A lone cysteine, set in a loop between a glutamine and a proline, marked the binding site on the target, a bacterial MIP18 family-like domain-containing protein. The site also included an acidic loop and several hydrophobic side chains.

Target sequence: MIEQEQILDALRAVYDPEVPINIVDLGLIYGVEVTADGDVTVRMTMTAPQCPMSGYLLQQAEQGVRTVAGVRNVQVDLVFDPPWEPSMIKEDALKSAGIVTDTPADPAGGDYSTEK

Starting design, a helical minibinder of 68 residues: PSPEDRRALRKILRMAERALRRAKRRETRREIREIIRELRRNPGMSPLEAFQLLVEALVLVREERAQQ

Backbone model:
């Protein structure tokens, strides 16, 4: 039986090309339904209703879900109710974006020092 | 704010400054400058709150690029 978390894990491999955060941590996934027969429905949104990348992201989400063993059919529905807002970004996004790590941060990385 | 929080905020601010350098249109740059000002004005801002502002800046750059 396929678990919803297996689908979410597959979706975590899908990244917005301009906002370097996976679509789960960005708060774009509104729901995942999995039947006993392996049919998967994902409800997802975009950061804006006129996002030109929507087709790309929908295709990437579908392809990602298809990698999960036992998945039969995949439907990814683009929805805008409720509208996405920044408060939907998950705290895990800080780790995914490299802002916070489980290991010590590299103190020399990304510095605007005169050393360069 | 903890040392970890201050480090996260500094990194977020650097990323917002990079977003500003990528933006080309005057109105886009103005909006991102306002975000950067807010990040600098509140050193007690939580990292998640600051990150949400950063994402707003990144979305602005993406929307500008899509219009080109």
């Amino acid at each position: 039986m396929i678990e919803q978390e297996q689908i979410l894990d597959a979706l975590r491999a899908v990244y917005d090309p301009e906002v370097p955060i996976n679509i789960v941590d960005l708060g774009l996934i509104y729901g995942v339904e999995v039947t006993a027969d392996g049919d998967v429905t994902v409800r997802m949104t975009m950061t804006a209703p006129q996002c030109p990348m929507s087709g790309y992201l929908l295709q990437q989400a579908e392809q990602g879900v298809r990698t999960v063993a036992g998945v039969r059919n995949v439907q990814v529905d683009l929805v805008f109710d409720p509208p996405w807002e920044p408060s939907m970004i998950k705290e895990d996004a800080l780790k995914s974006a490299g802002i916070v790590t489980d290991t010590p941060a590299d103190p020399a990385g990304g510095d605007y020092s005169t050393e360069k | 704010p903890s040392p970890e929080d201050r480090r996260a905020l500094r990194k977020i601010l650097r990323m917002a400054e990079r977003a500003l350098r990528r933006a080309k249109r005057r109105e886009t740059r103005r909006e991102i400058r306002e975000i950067i000002r807010e990040l600098r004005r509140n050193p007690g801002m939580s990292p998640l709150e600051a990150f949400q502002l950063l994402v707003e800046a990144l979305v602005l750059v993406r929307e500008e690029r899509a219009q080109q």

All structures and binding outcomes described here were computed, and none was measured.

The binder initially engaged the target mainly through its third helix, while its first helix reached target Gly98 and Ile99. Each candidate was made from the best design so far and compared with it. Substitutions always refer to the binder.

The binder with Gln52 to Asn was a far weaker predicted hit than the starting design. On the third helix, Gln52 had hydrogen-bonded to the backbone of target Pro86 and rested against target Pro86 and Ile89. Asn kept only the packing against Pro86, probably because it was too short, and contacts gained elsewhere did not compensate.

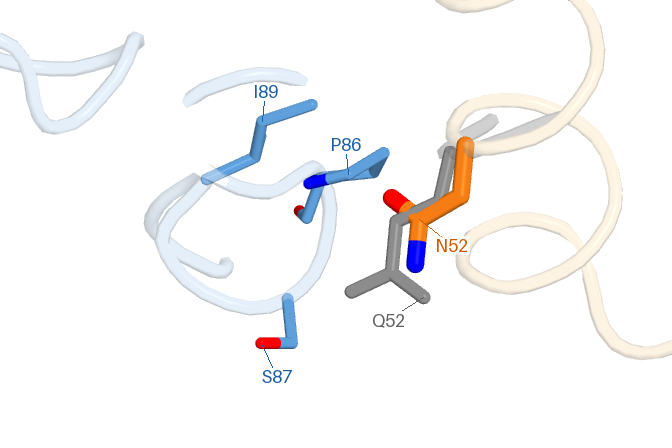
Gln52 to Asn beside target Pro86, Ser87 and Ile89, with the old side chain in gray, the new one in orange and target residues in blue. Dashes in these pictures mark polar contacts in a single prediction; the description keeps to bonds found in a majority of the models.

When Gln52 to Lys was introduced, the prediction was looser binding. Lys also lost the hydrogen bond and the contact with target Ile89. Length alone therefore seemed insufficient, and Gln, which combined reach with an amide group, was retained.

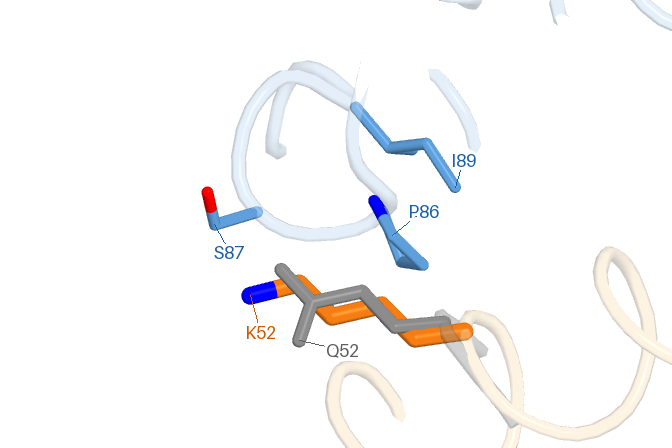
Gln52 to Lys beside target Pro86, Ser87 and Ile89.

Leu58 to Met together with Glu63 to Ile appeared to improve modelled binding. Both lay on the third helix. Met58 maintained the contact with target Val19, and Ile63 settled against target Ala48, which Glu had only grazed. Binder Val55 also gained contact with target Trp84, and binder Arg62 with target Cys51. Broader nonpolar packing was a plausible cause, although neither substitution was tested alone. Both were carried forward.

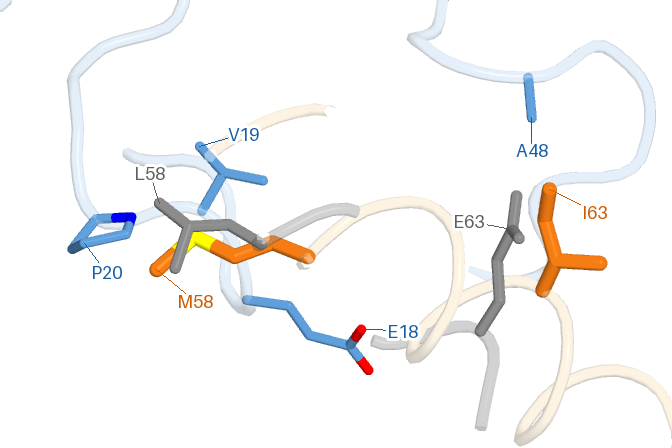
Leu58 to Met and Glu63 to Ile, with target Glu18, Val19, Pro20 and Ala48.

For Met58 to His, the computed verdict was that binding worsened. His still touched target Val19, but binder Val55 no longer did, while binder Ala66 picked up target Gln50. A rigid, polar ring probably suited this hydrophobic spot less well than Met, which stayed.

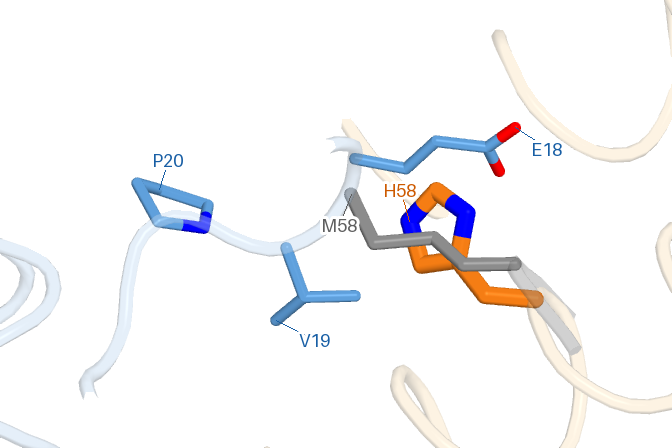
Met58 to His near target Glu18, Val19 and Pro20.

Under Glu34 to Arg, predicted affinity hardly moved. Neither side chain at this second-helix position made lasting contact with the target, which likely explained the indifference to charge reversal. The substitution was not kept.

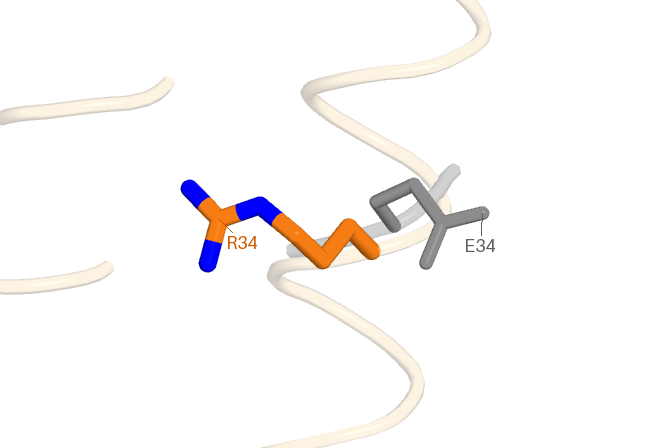
Glu34 to Arg, with no target residue close enough to be drawn.

The variant with Leu48 to Gly and Ala66 to Met greatly underperformed the best design so far in predicted binding. Early in the third helix, Leu48 had leaned on target Glu91, whereas Gly only brushed target Leu94. At the far end, Met66 kept target Pro52 and reached target Cys51, which binder Arg62 ceased to touch. Gly may have destabilized the helix, or Met may have crowded Arg62. The effects could not be separated, and both substitutions were dropped.

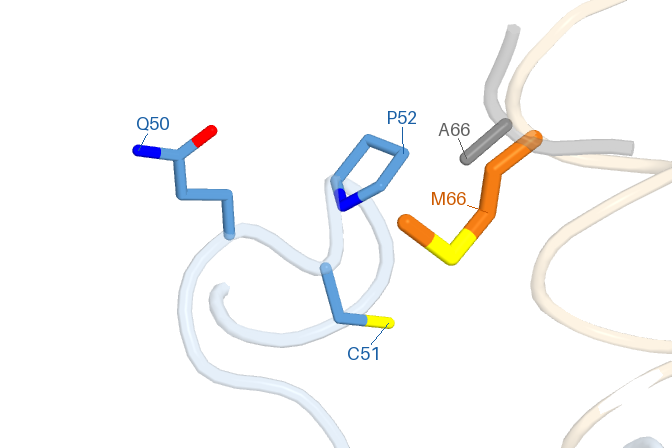
Ala66 to Met beside target Gln50, Cys51 and Pro52.

The binder with Ala19 to Thr was a stronger predicted hit than the best design so far. This first-helix position had no persistent target contact before or after, so the contacts did not explain the gain. Thr19 was carried forward.

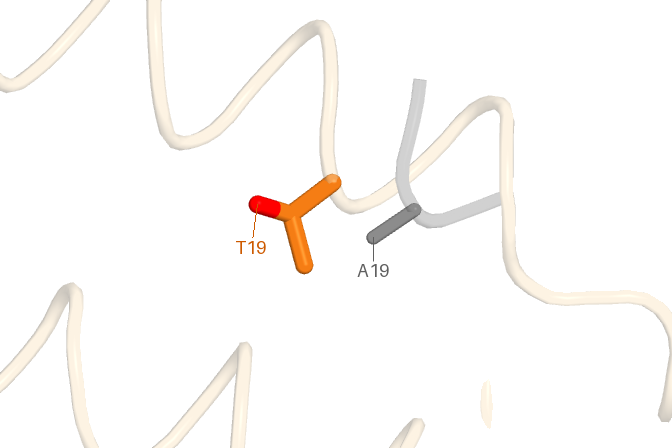
Ala19 to Thr, with no target residue within drawing range.

Introducing Phe51 to Val gave tighter binding in the model. From the third helix, Phe had touched target Ile21, Ile89, Ala93, Leu94, Ala97 and Ile99, of which Val retained only Leu94. However, binder Leu48 shifted from target Glu91 to the hydrophobic Ile89, and binder Val55 gained target Leu26. Removing the bulky ring may have let the helix seat more favorably, despite the smaller footprint of the residue itself. This candidate became the best design so far.

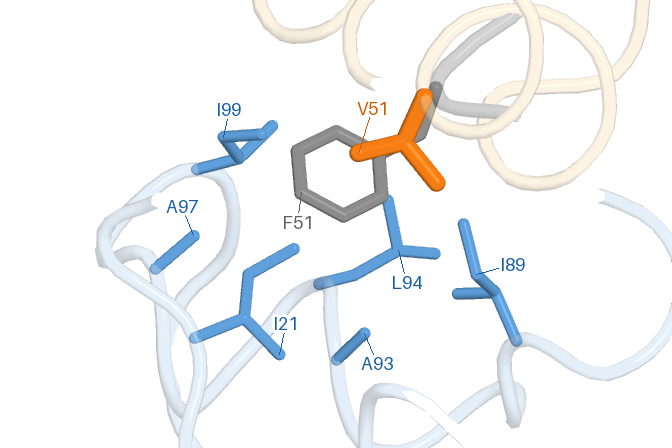
Phe51 to Val among target Ile21, Ile89, Ala93, Leu94, Ala97 and Ile99.

Pro47 to Asn combined with Arg62 to Asp appeared to impair predicted binding severely. On the third helix, Arg62 had formed salt bridges with target Asp16 and Glu18, hydrogen-bonded to target Thr47 and lain against target Cys51. Asp lost these interactions and placed a negative charge beside the acidic pair. Asn47 still touched target Leu94, as Pro had, making repulsion at position 62 the likelier cause, though it was not isolated. Neither substitution was kept.

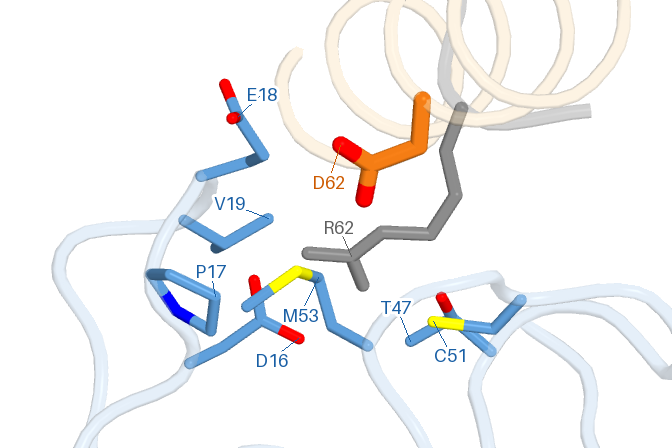
Arg62 to Asp, with target residues including Asp16, Glu18, Thr47 and Cys51.

The verdict on Ile12 to Phe was that modelled binding worsened. Phe still met target Ile99, but its first-helix neighbors Lys11 and Met15 lost contact with that residue, and Lys11 lost its hydrogen bond to the backbone of target Gly98. The larger ring probably pushed this loop away from the helix, and Ile12 remained.

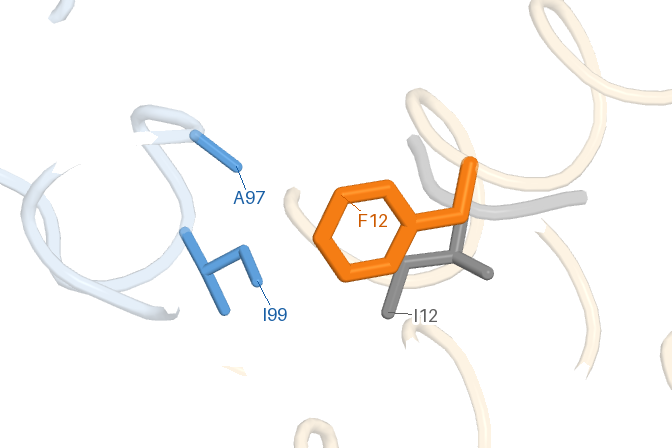
Ile12 to Phe beside target Ala97 and Ile99.

Under Val59 to Ile and Arg62 to Lys, computed affinity stayed about level. In the third helix, Ile59 touched target Thr47 and Trp84 as Val had, although binder Val55 lost Trp84. Lys62 gave up the salt bridge to target Glu18 but preserved the one to target Asp16 and the hydrogen bond to Thr47. Another long, positive side chain thus seemed able to do much of the work of Arg. The pair was not adopted.

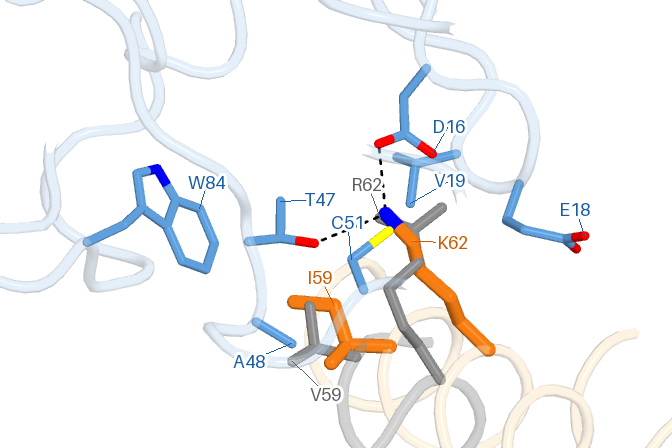
Arg62 to Lys and Val59 to Ile, with target residues including Asp16, Glu18, Thr47 and Trp84.

The Glu34 to Arg variant, made this time with Thr19 and Val51 present, paralleled the best design so far in predicted binding. The position again lay outside the interface, and Glu was retained.

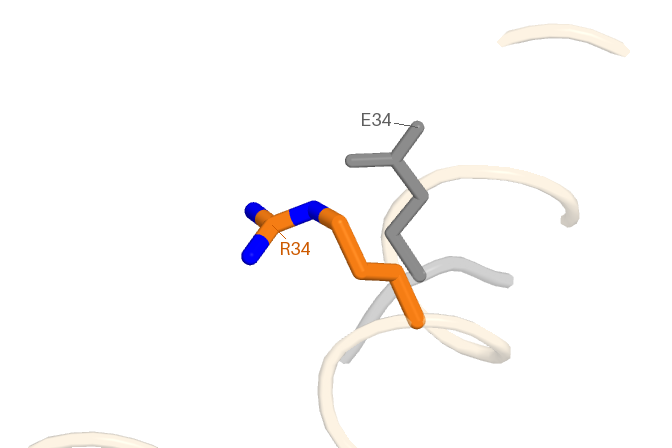
Glu34 to Arg, with no target residue near enough to appear.

The binder with Leu48 to Lys and Val59 to Gln was a far weaker hit by prediction. Leu48 had nestled against target Ile89, but Lys only skimmed target Ile89, Glu91 and Leu94. Gln59 kept target Thr47 and lost target Trp84. Binder Val55 and Ile63 also parted from target Val19 and Ala48, respectively. Together, the polar replacements seemed to loosen the hydrophobic face of the third helix, and both were discarded.

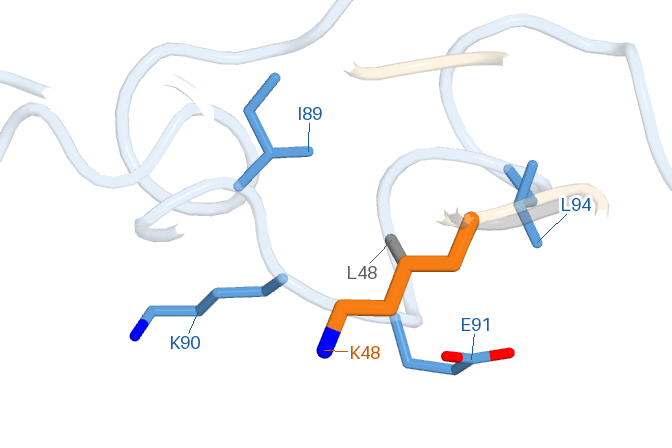
Leu48 to Lys near target Ile89, Lys90, Glu91 and Leu94.

When Ile63 to Val was introduced, modelled binding held roughly steady. The shorter side chain scarcely reached target Ala48, suggesting that close packing there contributed little by itself. Ile63 stayed.

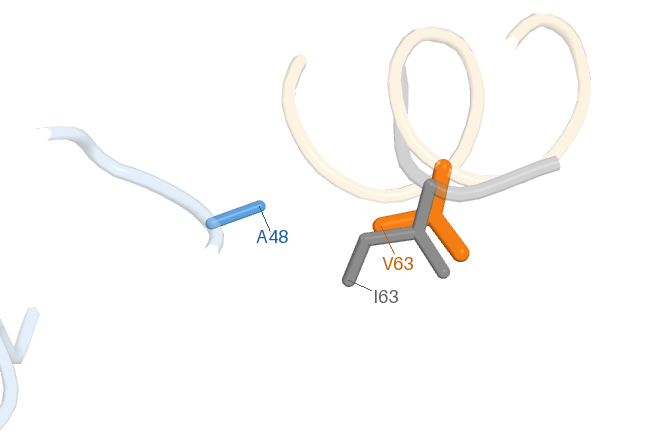
Ile63 to Val beside target Ala48.

Glu38 to Ile appeared to have essentially no effect on predicted binding. Neither residue engaged the target consistently from this second-helix position, so the added hydrophobic surface presumably had no partner. It was not carried forward.

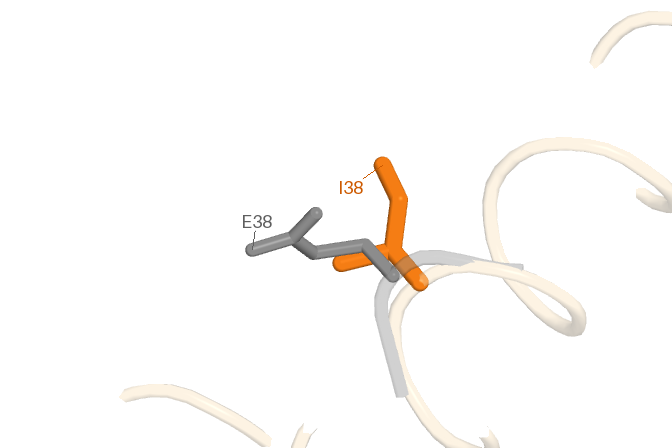
Glu38 to Ile, with no target residue close enough to show.

The variant with Ala8 to Ile and Val59 to Ile underperformed the best design so far in computed binding. On the first helix, Ile8 pressed against target Ile99 and Val100, which Ala had hardly reached, while Ile59 kept target Thr47 and Trp84. These contacts did not explain the decline. Because Ile59 had been tolerated alongside Lys62, bulk at position 8 was the likelier cause, though unproven. Both substitutions were dropped.

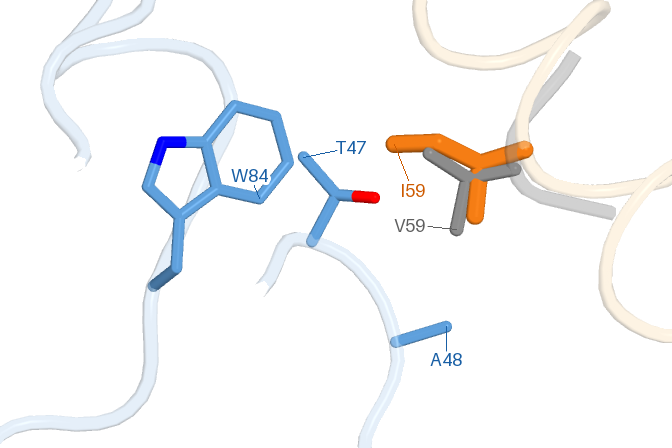
Val59 to Ile beside target Thr47, Ala48 and Trp84.

The best design overall carried Ala19 to Thr, Phe51 to Val, Leu58 to Met and Glu63 to Ile. Its predicted binding was far better than that of the starting design, and its interface was modelled with confidence.

Final sequence: PSPEDRRALRKILRMAERTLRRAKRRETRREIREIIRELRRNPGMSPLEAVQLLVEAMVLVRIERAQQ

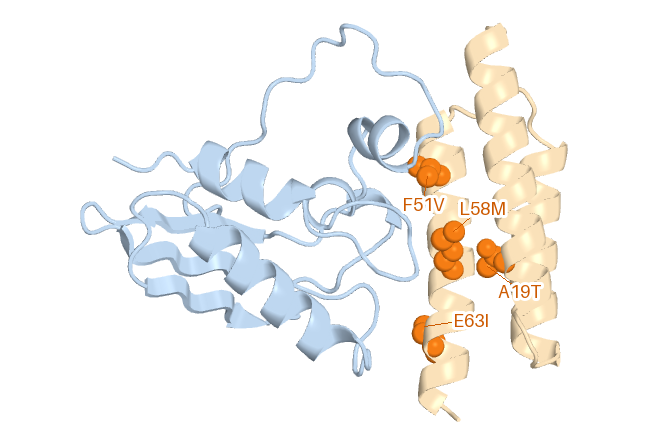
The final complex, with the target in pale blue, the binder in pale orange and side chains that differ from the start as orange spheres.

Overall, the predictions favored a binder helix with a face of moderately sized hydrophobic residues: Leu48 against target Ile89, Val51 against target Leu94, Val55 among target Val19, Leu26, Trp84 and Ile89, Met58 on target Val19 and Pro20, and Val59 on target Thr47 and Trp84. Ile and Val served comparably at position 63. Opposite target Asp16 and Glu18, they favored a long, positive side chain at binder position 62, with binder Arg65 also pairing with Glu18. At position 52 they preferred Gln to Asn or Lys, although the final model showed it packing against target Pro86 and Ile89 without the initial hydrogen bond. On the first helix, Lys11, Ile12 and Met15 held target Ile99, and Thr19 was favored for reasons the contacts did not reveal. The predictions disfavored Phe at binder positions 12 and 51 and His at 58. On the less certain evidence of paired substitutions, they also argued against an acid at 62, Gly or Lys at 48, Gln at 59, and added bulk at 8 or 66.